The target is a putative ATP-dependent zinc protease domain-containing protein from Cerasicoccus, possibly a single domain of it. Its site consists mostly of strands and loops, where many lysines and arginines lie among nonpolar side chains.

Target sequence: MPAINKRNQHQPALIGWKETIDLPDWGIRNLVAKADTGAKSSAIDVRGIEMLPEGRVRFVIAADRKDKSLKQIIEADVVTESKVRSSNGILQQRVKVSTTLQIGRHKKKVTFSLVDRRSMICRAILGREALEGDFVVDSAQKYLHGKRRKPLLE

Starting binder, a helical minibinder of 68 residues: DDEEEDELEREFDRYARRRGGRRYRRAHAENDPLWLAMQHRLQREFIREARRRRGRDANPEFFAYYLQ

Predicted starting complex, target first:
């Protein structure tokens, strides 16, 4: 069967527990992200979440901890919006958006929950929904698809 | 430096999973709003312990960022 390449099997790409990722739809390169098999959903740390008409949302990604000028204002379609009552009775908004994730040469559409907190483990987290079928995580490695570089905004 | 910061973030993740136990891990996995409150408290505890072990001058800007 020389005309049909049966060896074109999709195999998951190996990534480390931490990688730099690109979010090309949002013009962000070299964002640091954690691969987190302990989380179902992916999350991205944002600021200034503002709901807009016609099912849209605006928010800010602060791409670098050290350089506060590296901020990107994003407007995106809301994939899911809900209000979740925490066990302390406070209603909290939960908004999800989708975008293209790129790690090295690998691209896929992923859905992020928008998280508005300064957290050591919540900057950008790739959960099982983002990893399944496409990535395998080597917990002993990091930055397999490129060394850590300063984020770039385009 | 970036290598030290990566290791501190990894150490915190392990610390938080251990100290927070099953309740923390479940809240994290399900993206429960209480996870952030738990994580914030654990982050402050972790930083205090890290300063005690490593000295006040270790990674001062990194820790200051996460104590705001």
């Amino acid at each position: 069967m020389p005309a049909i390449n049966k060896r074109n099997q999709h195999q998951p790409a190996l990534i480390g527990w931490k990688e730099t990722i690109d979010l090309p739809d949002w013009g962000i390169r070299n964002l640091v992200a954690k691969a987190d098999t302990g989380a179902k959903s992916s999350a991205i740390d944002v600021r200034g979440i503002e709901m807009l008409p016609e099912g849209r949302v605006r928010f800010v990604i602060a791409a670098d901890r050290k350089d506060k000028s590296l901020k990107q204002i994003i407007e995106a379609d809301v994939v899911t919006e809900s209000k979740v009552r925490s066990s302390n009775g406070i209603l909290q908004q939960r908004v999800k958006v989708s975008t293209t994730l790129q790690i090295g040469r690998h691209k896929k559409k992923v859905t992020f929950s928008l998280v508005d907190r300064r957290s050591m483990i919540c900057r950008a987290i790739l959960g099982r929904e983002a990893l399944e079928g496409d990535f395998v995580v080597d917990s002993a490695q990091k930055y397999l698809h490129g060394k850590r570089r300063k984020p770039l905004l385009e | 430096d970036d290598e030290e910061e990566d290791e501190l973030e990894r150490e915190f993740d392990r610390y938080a999973r251990r100290r927070g136990g099953r309740r923390y891990r479940r809240a994290h996995a399900e993206n429960d709003p209480l996870w952030l409150a738990m994580q914030h408290r654990l982050q402050r505890e972790f930083i205090r312990e890290a300063r005690r072990r490593r000295g006040r001058d270790a990674n001062p800007e990194f820790f200051a960022y996460y104590l705001q």

All structures and binding effects here are computed, not measured. Each candidate carries swaps in the binder and is compared with the baseline, the best design so far.

## Candidate 1

D2->Q, P33->Q and Q43->N alter contacts with the target's K66 and R148, V84, and M120, respectively. Introducing them is predicted to leave binding intact, and the baseline stays. In a shifted pose, Q2 loses the K66 salt bridge, Q33 hydrogen bonds to target S82, and N43 moves to the backbone of target S119. Gains and losses may cancel.

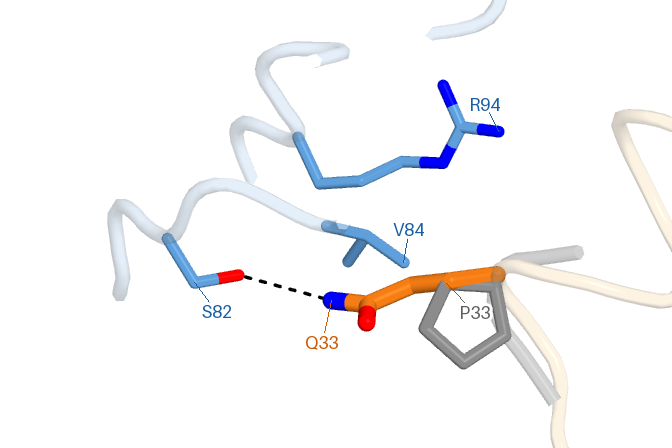
P33->Q by target S82, V84 and R94, with the old binder overlaid on the new pose (old side chain gray, new orange, target blue). Each close-up shows one of several predicted models, with close polar atoms joined by dashes; some don't hold up in repeat predictions, and the text doesn't count them.

## Candidate 2

H28->K replaces a helix 2 histidine that hydrogen bonds to target D36 and rests on A39. The modelled complex is far tighter, and this becomes the baseline. The pose shifts as K28 forms a salt bridge with D36, lies against G38 and A39, and makes a backbone hydrogen bond with target K40. Lysine's dependable positive charge probably suits this acidic spot better than a mostly neutral histidine.

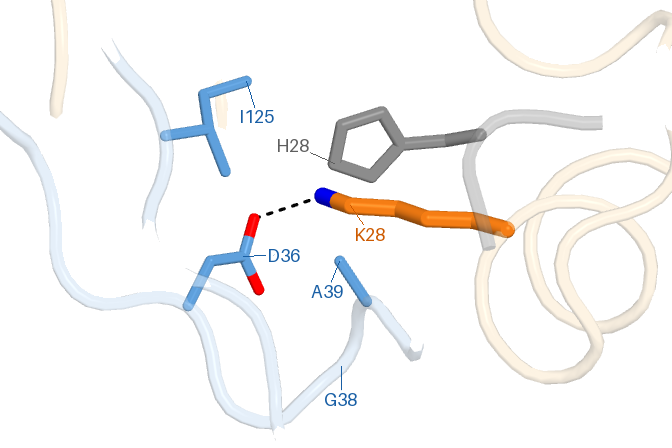
H28->K by target D36, G38, A39 and I125.

## Candidate 3

F12->I, L34->F and E61->M change residues touching the target's I121, V84 and R65, respectively. The predicted complex is much less stable, so the swaps are dropped. F34 still meets V84, but I12 only grazes I121 and M61 gives up a salt bridge. Thinner packing may contribute, though no swap is isolated.

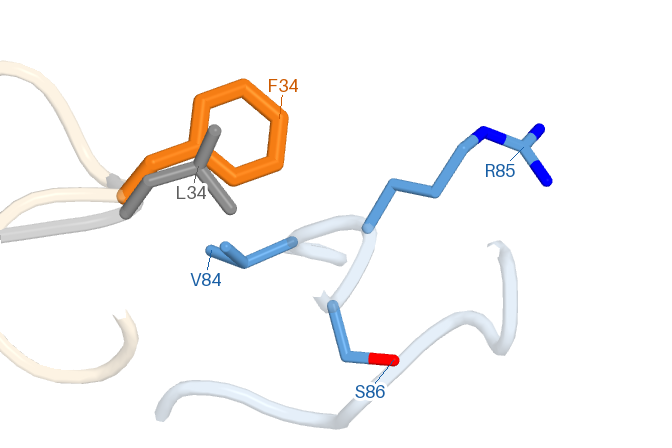
L34->F by target V84, R85 and S86.

## Candidate 4

E9->H, P33->D and Q39->Y come together. In helix 1, E9 pairs with target K18 and K34 and hydrogen bonds to the C122 backbone; P33 touches target V84, and Q39 skims the S119 loop. Computed binding comes out far weaker than for the baseline. H9 retains much of the packing but none of those polar links, a plausible cause since the other positions change little in their contacts.

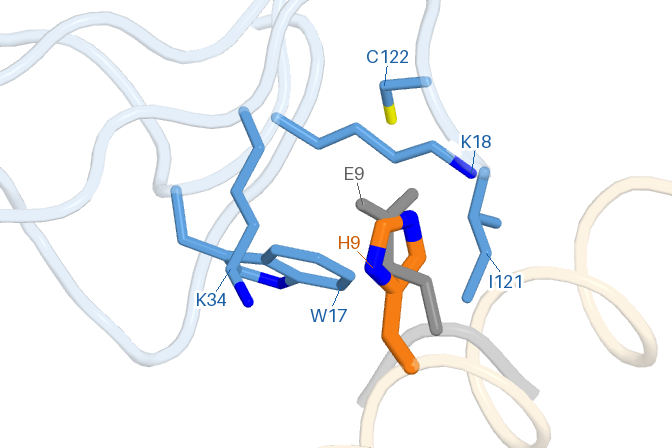
E9->H by target W17, K18, K34, I121 and C122.

## Candidate 5

R10->M, L36->A and F62->L replace residues contacting the target's W17 and S139, A43 and V115, and R65 and I121, respectively. They produce much looser predicted binding. M10 loses the backbone hydrogen bond to S139, A36 has no lasting contact, and L62 no longer reaches I121. The smaller side chains probably leave nonpolar surface uncovered.

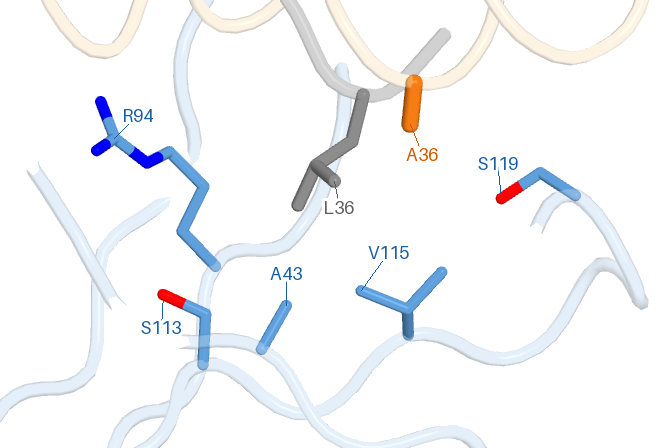
L36->A by target A43, R94, S113, V115 and S119.

## Candidate 6

E61->A removes a helix 4 glutamate paired with target R65. The modelled interaction keeps the strength of the baseline, which is retained. A61 hardly meets R65, so this salt bridge appears dispensable and is unlikely to explain candidate 3 alone.

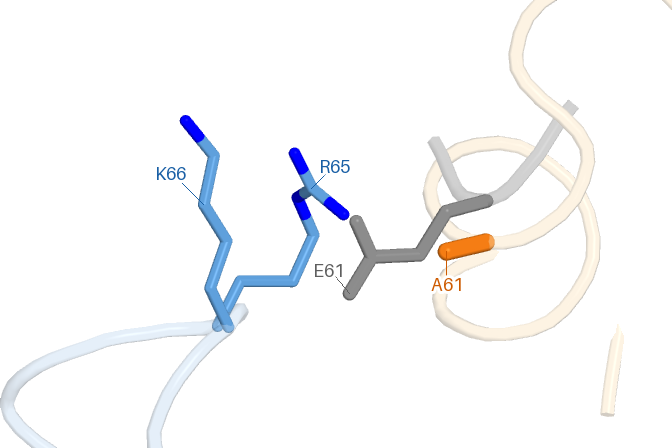
E61->A by target R65 and K66.

## Candidate 7

W35->Q replaces a helix 3 tryptophan that only brushes target A39, S41 and I125. The swap is predicted to lower binding. Q35 makes no persistent contact, and binder E9 loses its hydrogen bond to target C122. So little direct contact hardly explains the result; the large ring may help position the helices.

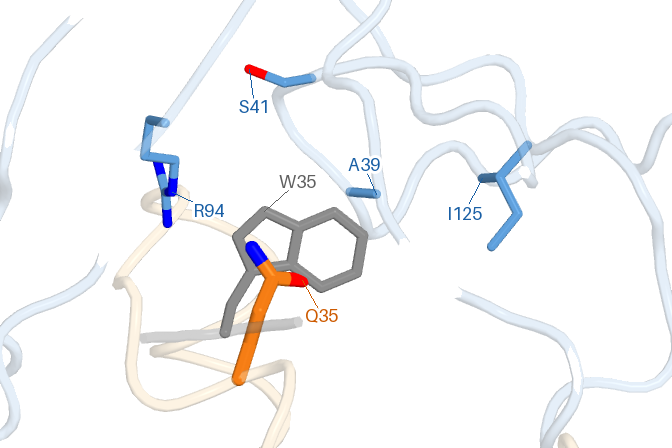
W35->Q by target A39, S41, R94 and I125.

## Candidate 8

D2->E and N59->D accompany Y66->F. D2 rests on target R148, N59 is free of the target, and Y66 hydrogen bonds to target R123 and the I121 backbone. The computed complex is far weaker. E2 gains salt bridges and D59 stays unengaged, while F66 packs without hydrogen bonding. The missing hydroxyl may matter, as may contacts lost by binder D1, E3 and D6.

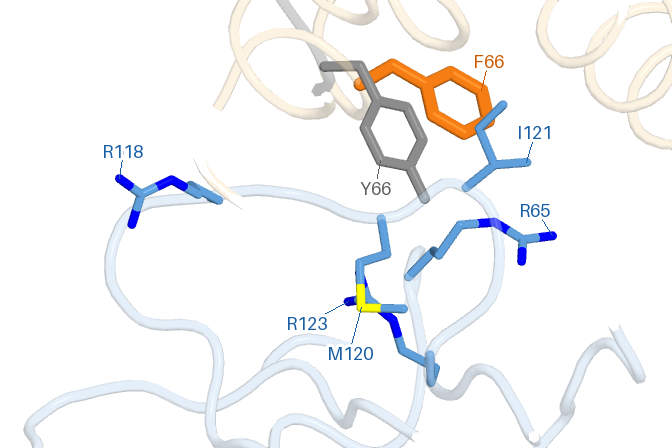
Y66->F by target R65, R118, M120, I121 and R123.

## Candidate 9

H40->D, I47->K and Q68->D alter residues that lie on target R117 and S119, graze I121, and hydrogen bond to R118, respectively. The complex is predicted to be much less stable. D40 gains a salt bridge with R117, but D68 disengages and K47 scarcely reaches the target. A lysine may fit poorly beside this basic, partly nonpolar loop.

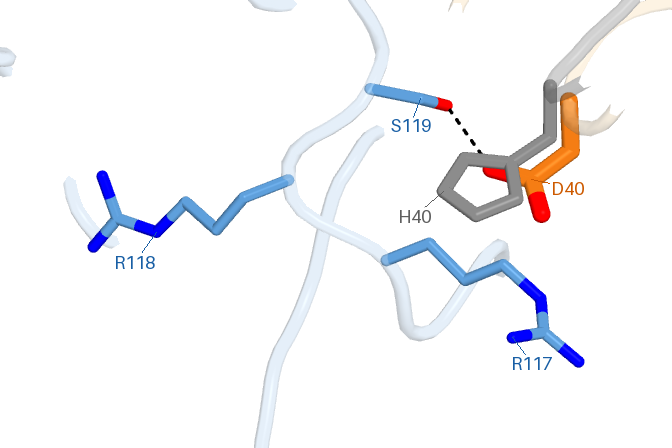
H40->D by target R117, R118 and S119.

## Candidate 10

K28->R, P33->E and Y65->F change the partners of target D36, of V84, and of R47, R65, R118 and R123, respectively. Predicted binding comes out far below the baseline. R28 keeps the salt bridge but leaves target A39, E33 reaches target S82, and F65 loses the hydrogen bonds to R47 and R123. Preserving charge and aromatic rings seems insufficient, though the blame cannot be divided.

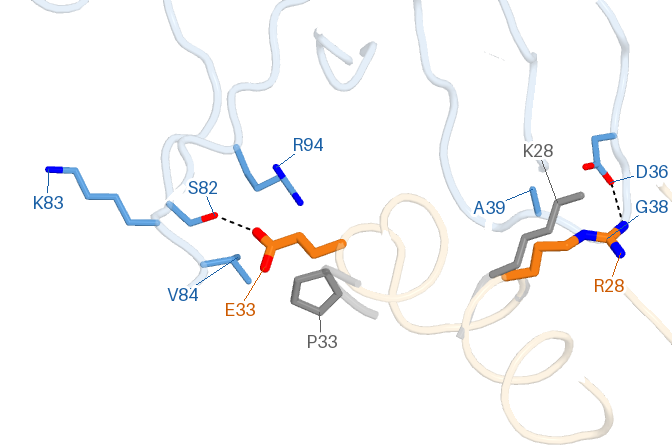
K28->R and P33->E by target D36, G38, A39, S82, V84 and R94.

## Candidate 11

A29->K, A37->M and F62->W enlarge three residues. The A29 backbone bonds to target G38 and R128, A37 brushes R94, and F62 lies on R65 and I121. The swaps produce much looser modelled binding. M37 gains target V84 and S86, but K29 loses G38 and W62 leaves the interface, suggesting that bulk is poorly accommodated at one or both.

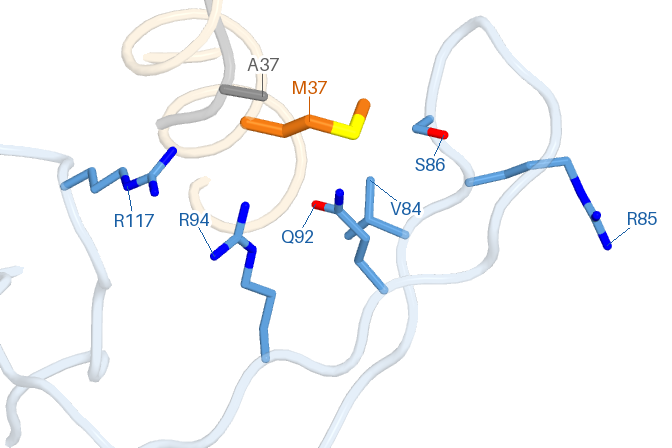
A37->M by target V84, R85, S86 and R94.

## Candidate 12

E5->W replaces a helix 1 glutamate bridging target R65 and R148. The predicted interaction loses strength against the baseline. W5 only packs against R65, and nearby binder D1, D6 and E9 shed contacts. An acid probably complements these arginines better than a ring does.

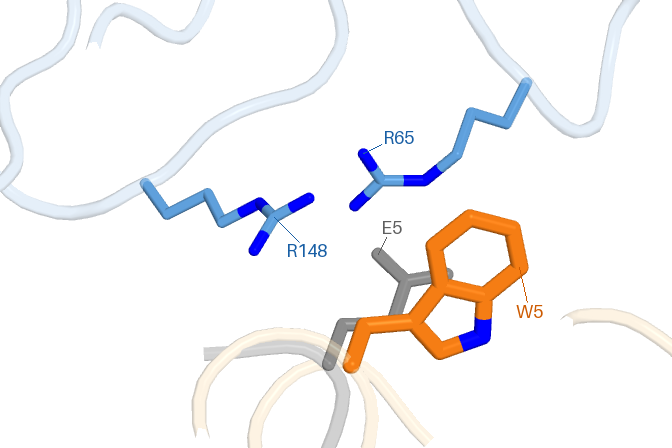
E5->W by target R65 and R148.

## Candidate 13

R10->L, L36->Y and E61->G revisit the contacts with target W17 and S139, A43 and V115, and R65. They are expected to lower binding sharply. L10 loses the S139 hydrogen bond, Y36 trades A43 for target R117 and M120, and G61 detaches. Since alanine is tolerated at 61, the cost may lie at 10 or 36, or in glycine loosening helix 4.

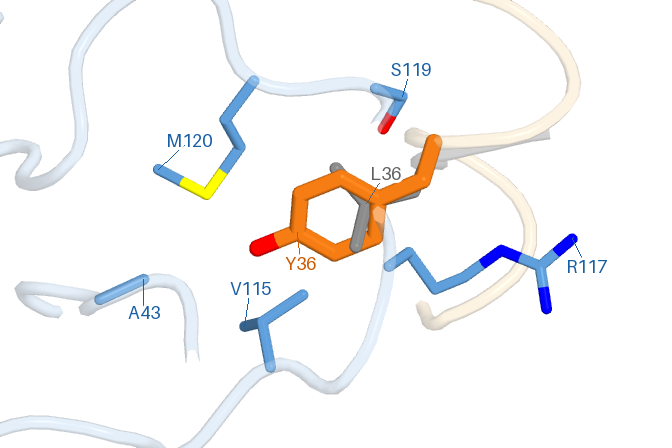
L36->Y by target A43, V115, R117 and M120, with the old binder overlaid on the new pose.

## Candidate 14

D2->E, E9->Q and D32->P affect the contact with target R148, the network around target K18, K34 and C122, and an unengaged loop position. The modelled complex is far weaker. E2 adds salt bridges and P32 meets target K40 and S41, but Q9 loses its salt bridges and the C122 hydrogen bond. As in candidate 4, the charge at 9 seems important.

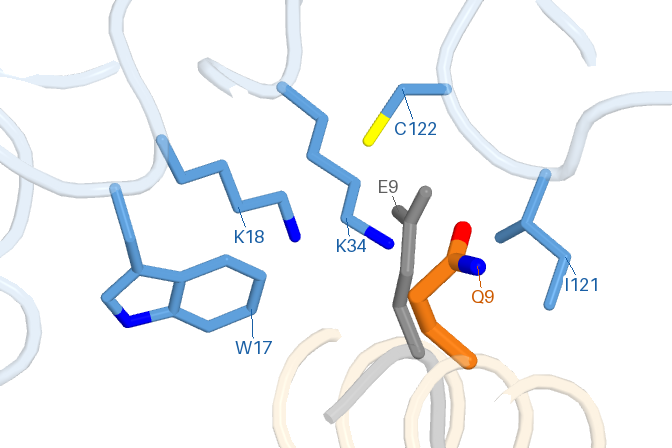
E9->Q by target W17, K18, K34, I121 and C122.

## Candidate 15

A37->Q, Q43->M and I47->M all lie in helix 3. A37 brushes target R94, Q43 hydrogen bonds to the backbone of target R118, M120 and I121, and I47 grazes I121. The predicted complex is more stable, and this becomes the baseline. Q37 reaches target S86, M43 covers S119 through I121, and M47 settles on I121, as do binder E5 and L8. Flexible nonpolar packing may outweigh the lost hydrogen bonds, though the credit belongs to the set.

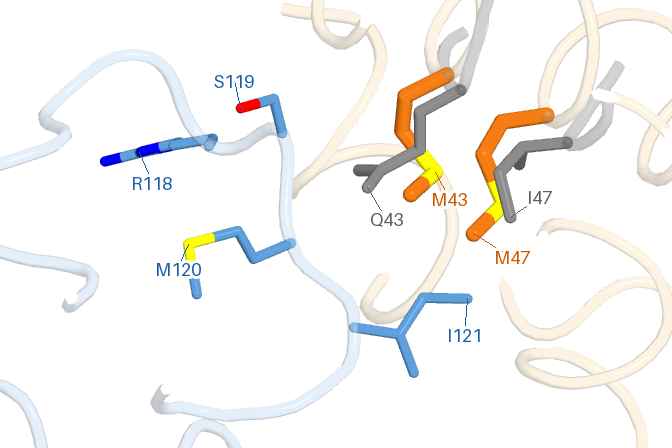
Q43->M and I47->M by target R118, S119, M120 and I121.

## Candidate 16

D2->G, E9->G and Y66->R replace the partners of target R148, of K18 and K34, and of R118, M120 and I121. Computed binding comes out far weaker than for the baseline. Both glycines lose nearly all contact, while R66 bonds to the M120 and I121 backbone but leaves R118. Removing acids and adding a cation probably suits this basic surface poorly.

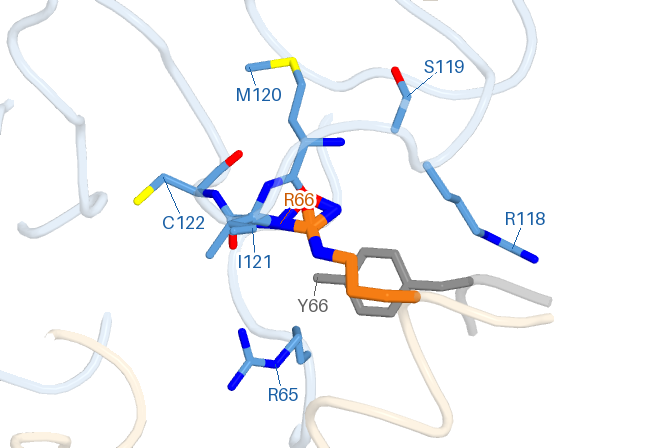
Y66->R by target R65, R118, M120 and I121.

## Final design

The best design is candidate 15, carrying H28->K, A37->Q, Q43->M and I47->M. It is predicted to bind far better than the start, with a confidently modelled interface.

Final sequence: DDEEEDELEREFDRYARRRGGRRYRRAKAENDPLWLQMQHRLMREFMREARRRRGRDANPEFFAYYLQ

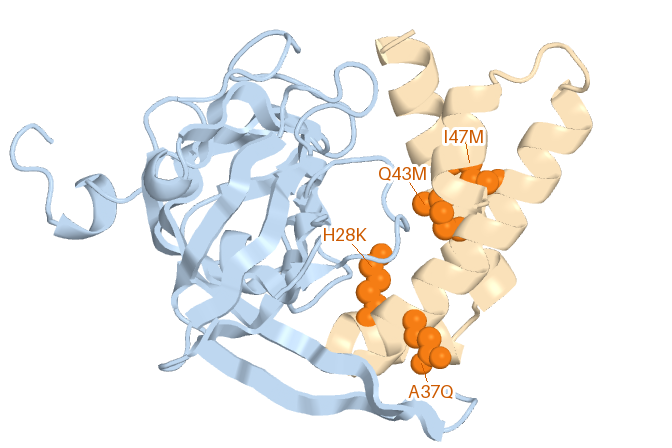
The final complex, with the target pale blue, the binder pale orange and the swapped side chains as orange spheres.

## What the target wants

The predictions favor an acidic helix 1, with binder E5, D6 and E9 facing the target's K18, K34, R65, K142 and R148. They favor lysine at binder 28 against target D36, the one gain traced to a single swap. Around target M120 and I121 they favor nonpolar packing, supplied by M43, M47 and Y66, with Q37 reaching target S86.

Single swaps argue against tryptophan at 5 and glutamine at 35, whereas E61 is expendable. Grouped swaps suggest, less firmly, keeping binder R10, L36, F62 and the hydroxyls of Y65 and Y66, and avoiding neutral residues at 9 or added positive charge beside the target's R117–R123 loop. New salt bridges alone do not ensure stronger predicted binding.